The surface covered by the nanobody lay across two helical stretches of the target and the loops adjoining them, where hydrophobic and charged side chains sat close together. The target was a DUF5615 family PIN-like protein from the Bacteroidota/Chlorobiota group. All structures and all shifts in binding described here came from computation, not experiment.

Target sequence: MIDFVADESVDFNLISTLRDKNYNVISILEDFSGVSDSKVLGIAAQHNAILLTEDKDFGKLVIRLKFKHSGILLIRLEGMKSYDKTNLFLKTINQHKENMRQNFSVLTSRNLRIRQLNP

Starting nanobody sequence: QVQLVESGGGLVQAGGSLRLSCTASGYTDSIKAMAWYRQAPGKERELVAAIFRGGSTNYADSVKGRFTISRDNTKNTVSLQMDSLKPEDTAVYYCNALAIDDDTGDILDFWGQGTQVTVSS

Modelled complex:
């Protein structure tokens, strides 16, 4: 069972933090380096996993072009200290993982927004 | 900038086939996805099919199984094979290329001028 797929944009420290808490994470950088954004999306959907990305452009295109997904979390924590970033990220995952399934979610330093985009 | 030129439209009988082609030129390395949209008179423009640079595709439900979007090996031409055409497919078909502005993160849309497809009963 795979919980998350992290594309190449995701800070590896976040991936390590998830793994330390026994989440199963596929890292595209480790296992599938160089694959296209569309293949990354396919891998996440195949596993019913939430796609983790720090690339806001990829997330926008997936929504714009109505590609299927099992949940997308856009991580926008730039400028935070590493300890604060990993703590906030992990707390968010622990509290909200099930609410993020099938939805497009954005995590900033100030809030988590969860949005169902397919009426 | 990116320029898009469509070809392949025309008049066809119901049940027939057409193949649309769209050639991109200019600054094409920034293109992340290409798509076909269509607009019938008095209706909103609707997504018909899309293809990511890496090959993943998506289709509107109304065309699944009948239309196929593809890119050639050069990655500068996208095609839409339209089989089993119906009068309801009559529309102007537009090629669309999507890039991302690296500075702002905005989606940059490039559109062709459109090609008419008319399906007679």
């Amino acid at each position: 069972m795979i919980d998350f797929v992290a594309d190449e944009s995701v800070d590896f420290n976040l991936i390590s933090t998830l793994r330390d808490k026994n989440y199963n994470v596929i890292s595209i950088l480790e296992d599938f380096s160089g694959v296209s954004d569309s293949k990354v999306l396919g891998i996440a959907a195949q596993h019913n996993a939430i796609l983790l990305t720090e690339d806001k452009d990829f997330g926008k295109l997936v929504i714009r072009l109505k590609f299927k997904h099992s949940g997308i979390l856009l991580i926008r924590l730039e400028g935070m200290k590493s300890y604060d970033k990993t703590n906030l990220f992990l707390k968010t995952i622990n509290q909200h993982k099930e609410n993020m399934r099938q939805n497009f979610s954005v995590l900033t330093s100030r809030n988590l927004r969860i949005r169902q985009l397919n009426p | 900038q990116v320029q898009l030129v469509e070809s392949g439209g025309g008049l066809v009988q119901a049940g027939g086939s057409l193949r649309l082609s769209c050639t991109a030129s200019g600054y094409t390395d920034s293109i992340k996805a290409m798509a076909w949209y269509r607009q019938a008179p008095g209706k909103e423009r609707e997504l018909v099919a899309a293809i990511f640079r890496g090959g993943s595709t998506n289709y509107a439900d109304s065309v699944k199984g009948r239309f196929t979007i593809s890119r050639d090996n050069t990655k500068n031409t996208v095609s839409l094979q339209m089989d089993s055409l119906k009068p309801e497919d009559t529309a102007v078909y537009y090629c669309n290329a999507l890039a991302i502005d690296d500075d702002t993160g905005d989606i940059l849309d490039f559109w062709g001028q459109g090609t008419q497809v008319t399906v007679s009963s």

Residues were numbered sequentially along each chain, without an antibody numbering scheme. Every mutation was made in the binder, and each mutant was built on the current lead. At first this was the starting design, which could not be placed on the target with confidence.

## Mutant 1: A50N+G54S

The CDR2 pair A50N+G54S underperformed the starting design in silico. Both mutations replaced very small residues with polar ones, but neither design had a reliable binding mode, so no contact explained the decline.

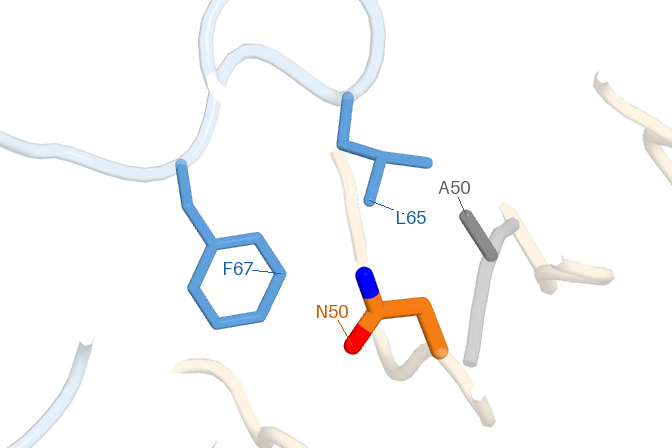
The binder's A50N mutation is shown with target Leu65 and Phe67, the old side chain in gray, the new one in orange and the target residues in blue. Here and below, any dashes link polar atoms that lie close in one sampled model; the discussion ignores those that don't recur across predictions.

## Mutant 2: L98Y

In CDR3, L98Y also underperformed in silico. It exchanged an aliphatic side chain for a larger ring bearing a hydroxyl, and the complex remained too uncertain to show why this was unfavorable.

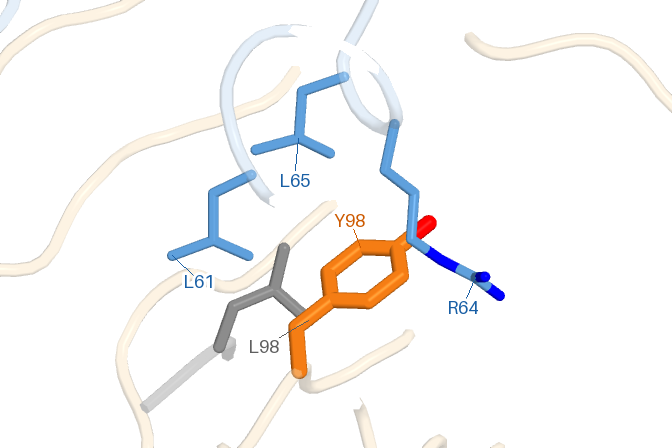
L98Y is shown with target Leu61, Arg64 and Leu65.

## Mutant 3: I107E

The starting design outperformed I107E in silico and remained the current lead. The mutation put a negative charge at a hydrophobic CDR3 position, but no dependable contacts could be assigned to either residue.

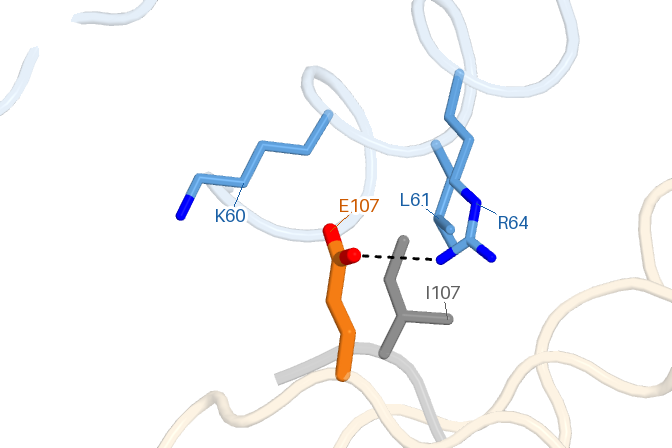
I107E appears beside target Lys60, Leu61 and Arg64.

## Mutant 4: F52W

F52W performed about as well as the current lead in silico and was not retained. Enlarging this aromatic side chain in CDR2 left the placement of the nanobody unresolved.

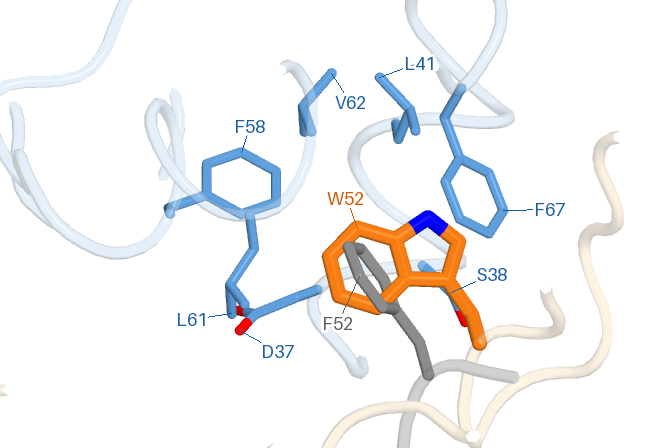
F52W is shown among target residues including Phe58, Leu61, Val62 and Phe67.

## Mutant 5: F52M+S56Q

F52M+S56Q outperformed the starting design in silico and became the current lead. With these CDR2 mutations, the nanobody adopted a well-defined position. Its Met52 rested against a hydrophobic patch formed by target Phe58, Leu61, Val62 and Phe67. Its Gln56 lay against target Ser38 and Phe67 and made a backbone hydrogen bond to Ser38.

A flexible methionine may have fitted this patch more readily than the rigid rings of phenylalanine or tryptophan, while glutamine offered more reach than serine. The mutations arrived together, however, so neither could be credited alone.

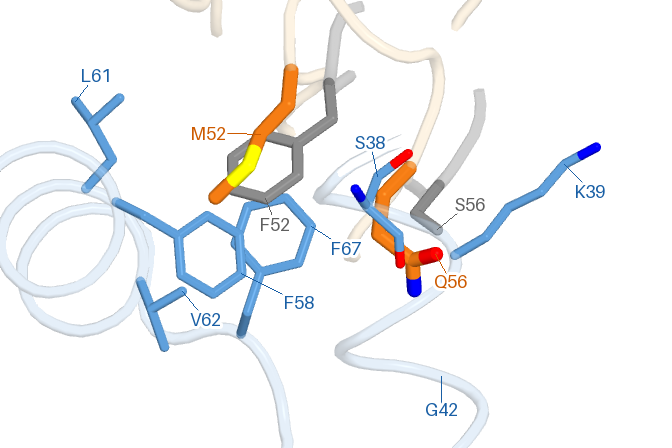
F52M+S56Q is shown with target residues including Ser38, Phe58, Leu61, Val62 and Phe67.

## Mutant 6: G105A+I107R

G105A+I107R underperformed the current lead by a wide margin in silico. In the lead's CDR3, Gly105 made a backbone hydrogen bond to target Lys60, and Ile107 leaned on target Lys60 and Arg64. The mutant had no reliable placement. Arginine might have been repelled by those positive residues, or alanine might have disturbed a backbone shape accessible to glycine.

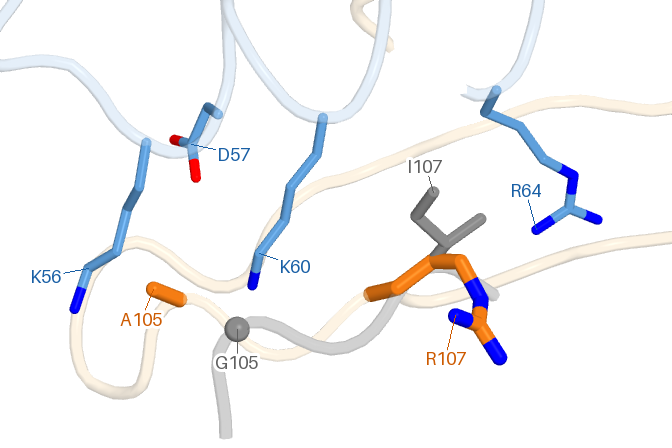
G105A+I107R is drawn with target Lys56, Asp57, Lys60 and Arg64.

## Mutant 7: I100T+D106E

The CDR3 mutant I100T+D106E underperformed the current lead in silico. Binder Thr100 still met target Asp57, as isoleucine had, whereas Glu106 lacked even the marginal contact that Asp106 had made with target Lys60. Further away, binder Met52 lost its packing against target Leu61 and Val62, and binder Ile107 parted from target Arg64. These losses suggested a shift across the interface, for which either mutation could have been responsible.

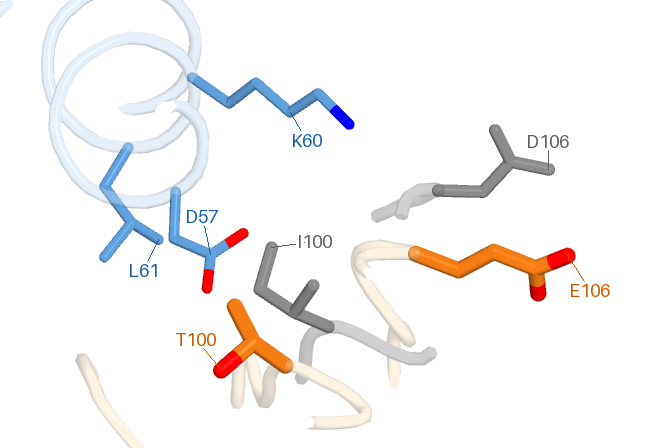
I100T+D106E is shown near target Asp57, Lys60 and Leu61.

## Mutant 8: A35V+G54D+L98F

A35V+G54D+L98F, which altered all three CDRs, underperformed in silico. In the current lead, Ala35 had grazed target Leu65, Gly54 had made a backbone hydrogen bond to target Ser38, and Leu98 had nestled against target Leu61, Arg64 and Leu65. The mutant's binding mode was uncertain. Together with L98Y, this hinted that binder position 98 accommodated aromatic rings poorly, although the other mutations could also have caused the loss.

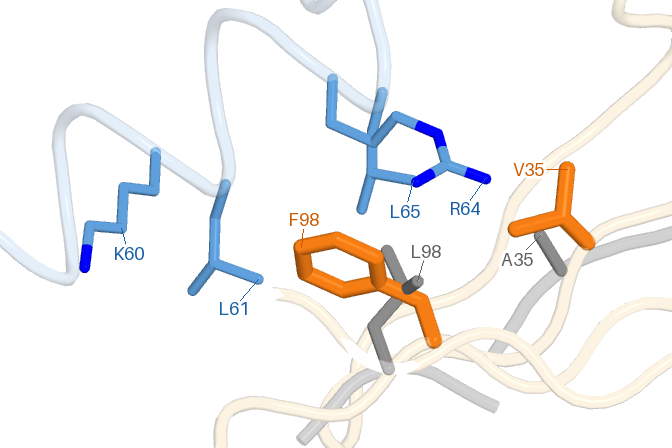
A35V+L98F is shown with target Lys60, Leu61, Arg64 and Leu65.

## Mutant 9: A50S+G105L

With A50S+G105L, the nanobody underperformed heavily in silico and lost its defined orientation. Binder Ala50 had sat against target Leu65 and Phe67, a nonpolar setting that might not have satisfied a serine hydroxyl. Leucine at binder position 105 may have distorted the backbone that bonded to target Lys60. Both mutants that replaced Gly105 fared very poorly, but each carried a second mutation.

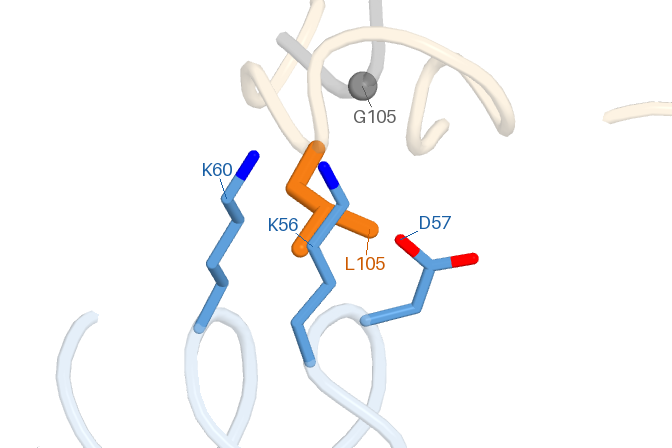
G105L is shown with target Lys56, Asp57 and Lys60, with the mutant superimposed on the earlier design's pose.

## Mutant 10: G54D+N58Y

The CDR2 combination G54D+N58Y greatly underperformed the current lead in silico. Binder Asn58 had hydrogen-bonded to the backbone of target Leu65 and Lys66 while resting on Phe67, and binder Gly54 had bonded to target Ser38. No trustworthy complex emerged for the mutant. Tyrosine probably could not reproduce the bonding geometry of the short amide, though the aspartate's share in the loss was unknown.

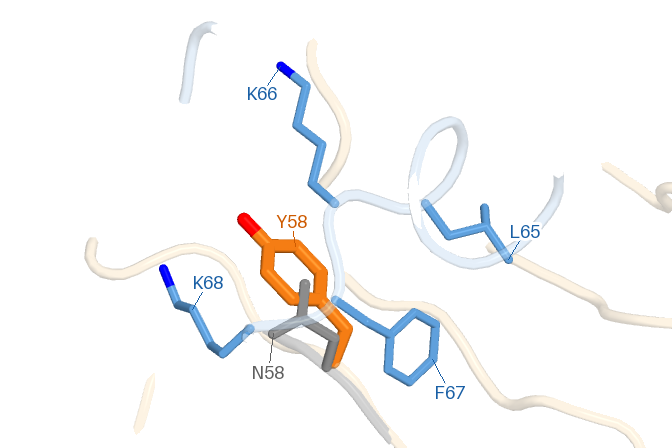
N58Y is overlaid on the earlier design's pose, beside target Leu65, Lys66, Phe67 and Lys68.

## Mutant 11: K32R+I107E

K32R+I107E underperformed in silico and could not be positioned reliably. In the current lead, Lys32 of CDR1 lay against target Leu61, and Ile107 against target Lys60 and Arg64. Glutamate might have seemed a natural partner for those basic residues, yet it had also been unfavorable alone in the starting design. Lysine and arginine have long hydrocarbon stems, and nonpolar packing against them may have mattered more than charge pairing. The effect of K32R was not isolated.

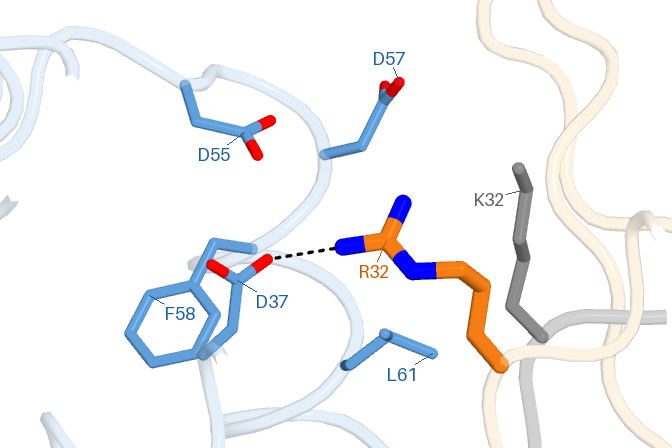
K32R is shown with target Asp37, Asp55, Asp57, Phe58 and Leu61.

## Mutant 12: D109W

The single mutation D109W underperformed severely in silico. Asp109 in the binder's CDR3 had formed a salt bridge with target Arg64, and with tryptophan there the binding mode was no longer defined. The loss could be assigned to this position, although it may have reflected the missing charge, the added bulk or both.

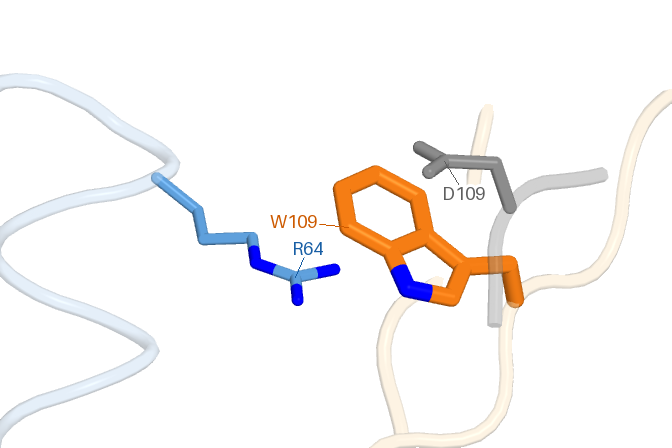
D109W is shown beside target Arg64.

## Mutant 13: A50Q+G54S+N58W

A50Q+G54S+N58W was far outperformed in silico by the current lead. The lead's Ala50 and Asn58 had fitted against the target segment from Leu65 to Phe67, and its Gly54 had bonded to target Ser38, whereas the mutant had no convincing placement. Glutamine and tryptophan plausibly crowded that segment, and the asparagine's hydrogen bonds would have been forfeited. This agreed with the earlier losses involving binder positions 50 and 58, though neither had been mutated alone.

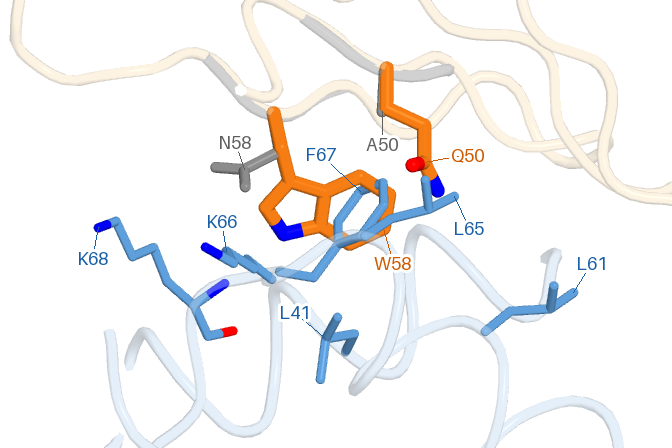
A50Q+N58W is superimposed on the earlier design's pose, with target residues including Leu65, Lys66 and Phe67.

## Mutant 14: I100V

I100V roughly matched the current lead in silico and was not carried forward. Valine kept the contact that isoleucine had made with target Asp57, suggesting that the extra carbon contributed little at this CDR3 position.

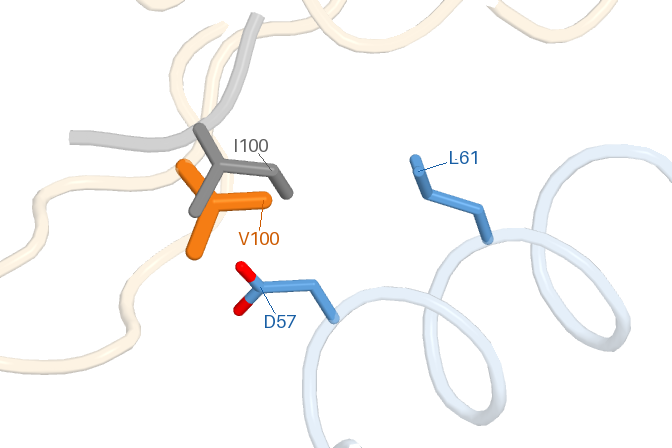
I100V is drawn with target Asp57 and Leu61.

## Mutant 15: G54T+G55R+Q56D

G54T+G55R+Q56D outperformed the current lead by a large margin in silico and replaced it. Previously, this stretch of CDR2 had centered on target Ser38, which shared hydrogen bonds with the backbone of binder Gly54 and Gln56 and was brushed by Gly55. Now binder Asp56 hydrogen-bonded to the backbone of target Val40, Leu41 and Gly42 and lay against Lys39, Leu41 and Phe67. Binder Arg55 contacted target Asp37 and Lys39, forming a salt bridge with the aspartate, while binder Thr54 only skimmed target Asp37 through Val40 and Phe58.

Target Val40 to Gly42 began a helix. Backbone NH groups in a helix's first turn lack their usual partners and readily bond to a carboxylate, which offered a plausible reason for the gain. This mutant alone could not separate the three mutations.

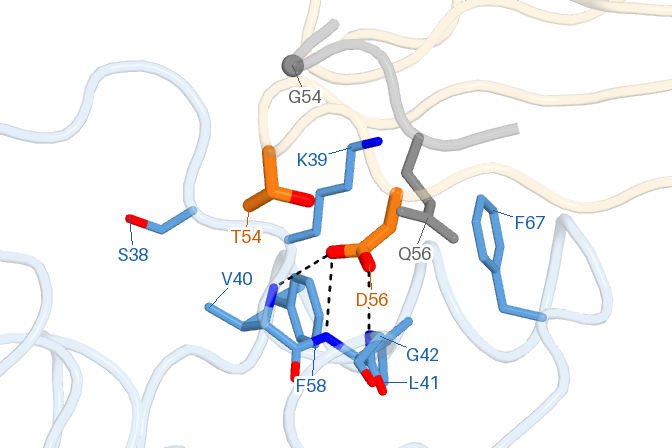
G54T+Q56D is shown with target residues including Ser38, Lys39, Val40, Leu41 and Gly42.

## Mutant 16: R55G

The reversion R55G outperformed the current lead in silico and was retained. Binder Gly55 kept only glancing contact with target Asp37 and Lys39, and the salt bridge disappeared. In exchange, binder Thr54 formed backbone-to-backbone hydrogen bonds with target Ser38 and Lys39 and settled against Phe58. Glycine's flexibility may have let CDR2 seat more closely, outweighing the lost ion pair. Arginine had therefore not been needed for the preceding gain, which rested on G54T+Q56D.

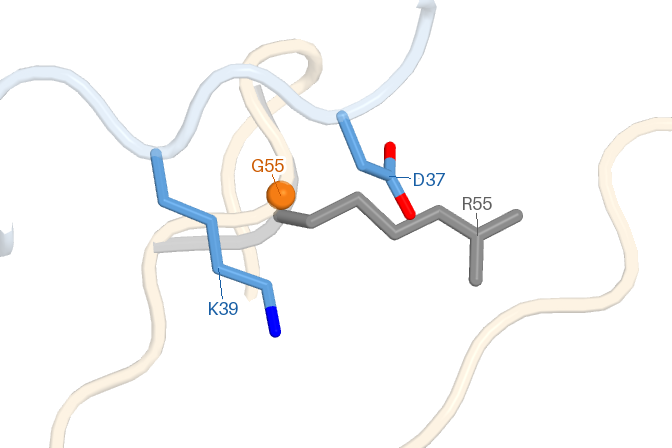
R55G is shown beside target Asp37 and Lys39.

## What the predictions favored

The best design overall carried F52M+G54T+S56D relative to the start. It far outperformed the starting design in silico and had a confidently predicted interface.

Final nanobody sequence: QVQLVESGGGLVQAGGSLRLSCTASGYTDSIKAMAWYRQAPGKERELVAAIMRTGDTNYADSVKGRFTISRDNTKNTVSLQMDSLKPEDTAVYYCNALAIDDDTGDILDFWGQGTQVTVSS

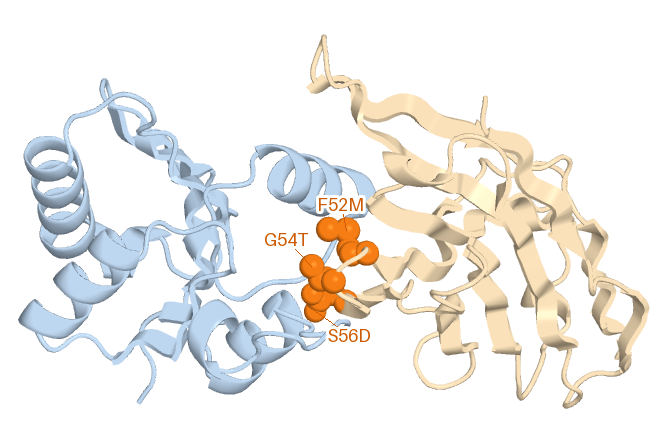
The whole final complex is shown with the target in pale blue, the binder in pale orange and the side chains that differed from the start as orange spheres.

In CDR2, the predictions favored a combination of hydrophobic packing and hydrogen bonds to the target's backbone. A flexible, nonpolar Met52 covered target Phe58, Leu61 and Phe67, and a short, acidic Asp56 met the helix beginning at target Val40. Binder Thr54 paired with the target's preceding loop when followed by glycine. A small Ala50 and the amide of Asn58 suited the target segment from Leu65 to Phe67. Apart from Gly55, these preferences were inferred from combined mutations.

In CDR3, the predictions favored keeping aliphatic Leu98 and Ile107 against the target helix bearing Leu61 and Arg64, an acidic Asp109 opposite target Arg64, and probably Gly105 beside target Lys60. Binder position 100 accepted isoleucine or valine. Elsewhere, binder Lys32 contacted target Leu61, framework Leu47 rested on target Leu65, and framework Asp61 formed a salt bridge with target Lys68, which also lay near the like charge of binder Lys64. Those framework positions went untested.

The predictions argued against aromatic rings at binder positions 98 and 109, charge at 107 and arginine at 55, and, less directly, against enlarging positions 50, 58 or 105. On this surface, an added opposite charge was no guarantee of stronger predicted binding, and the favored designs preserved close packing and backbone hydrogen bonds.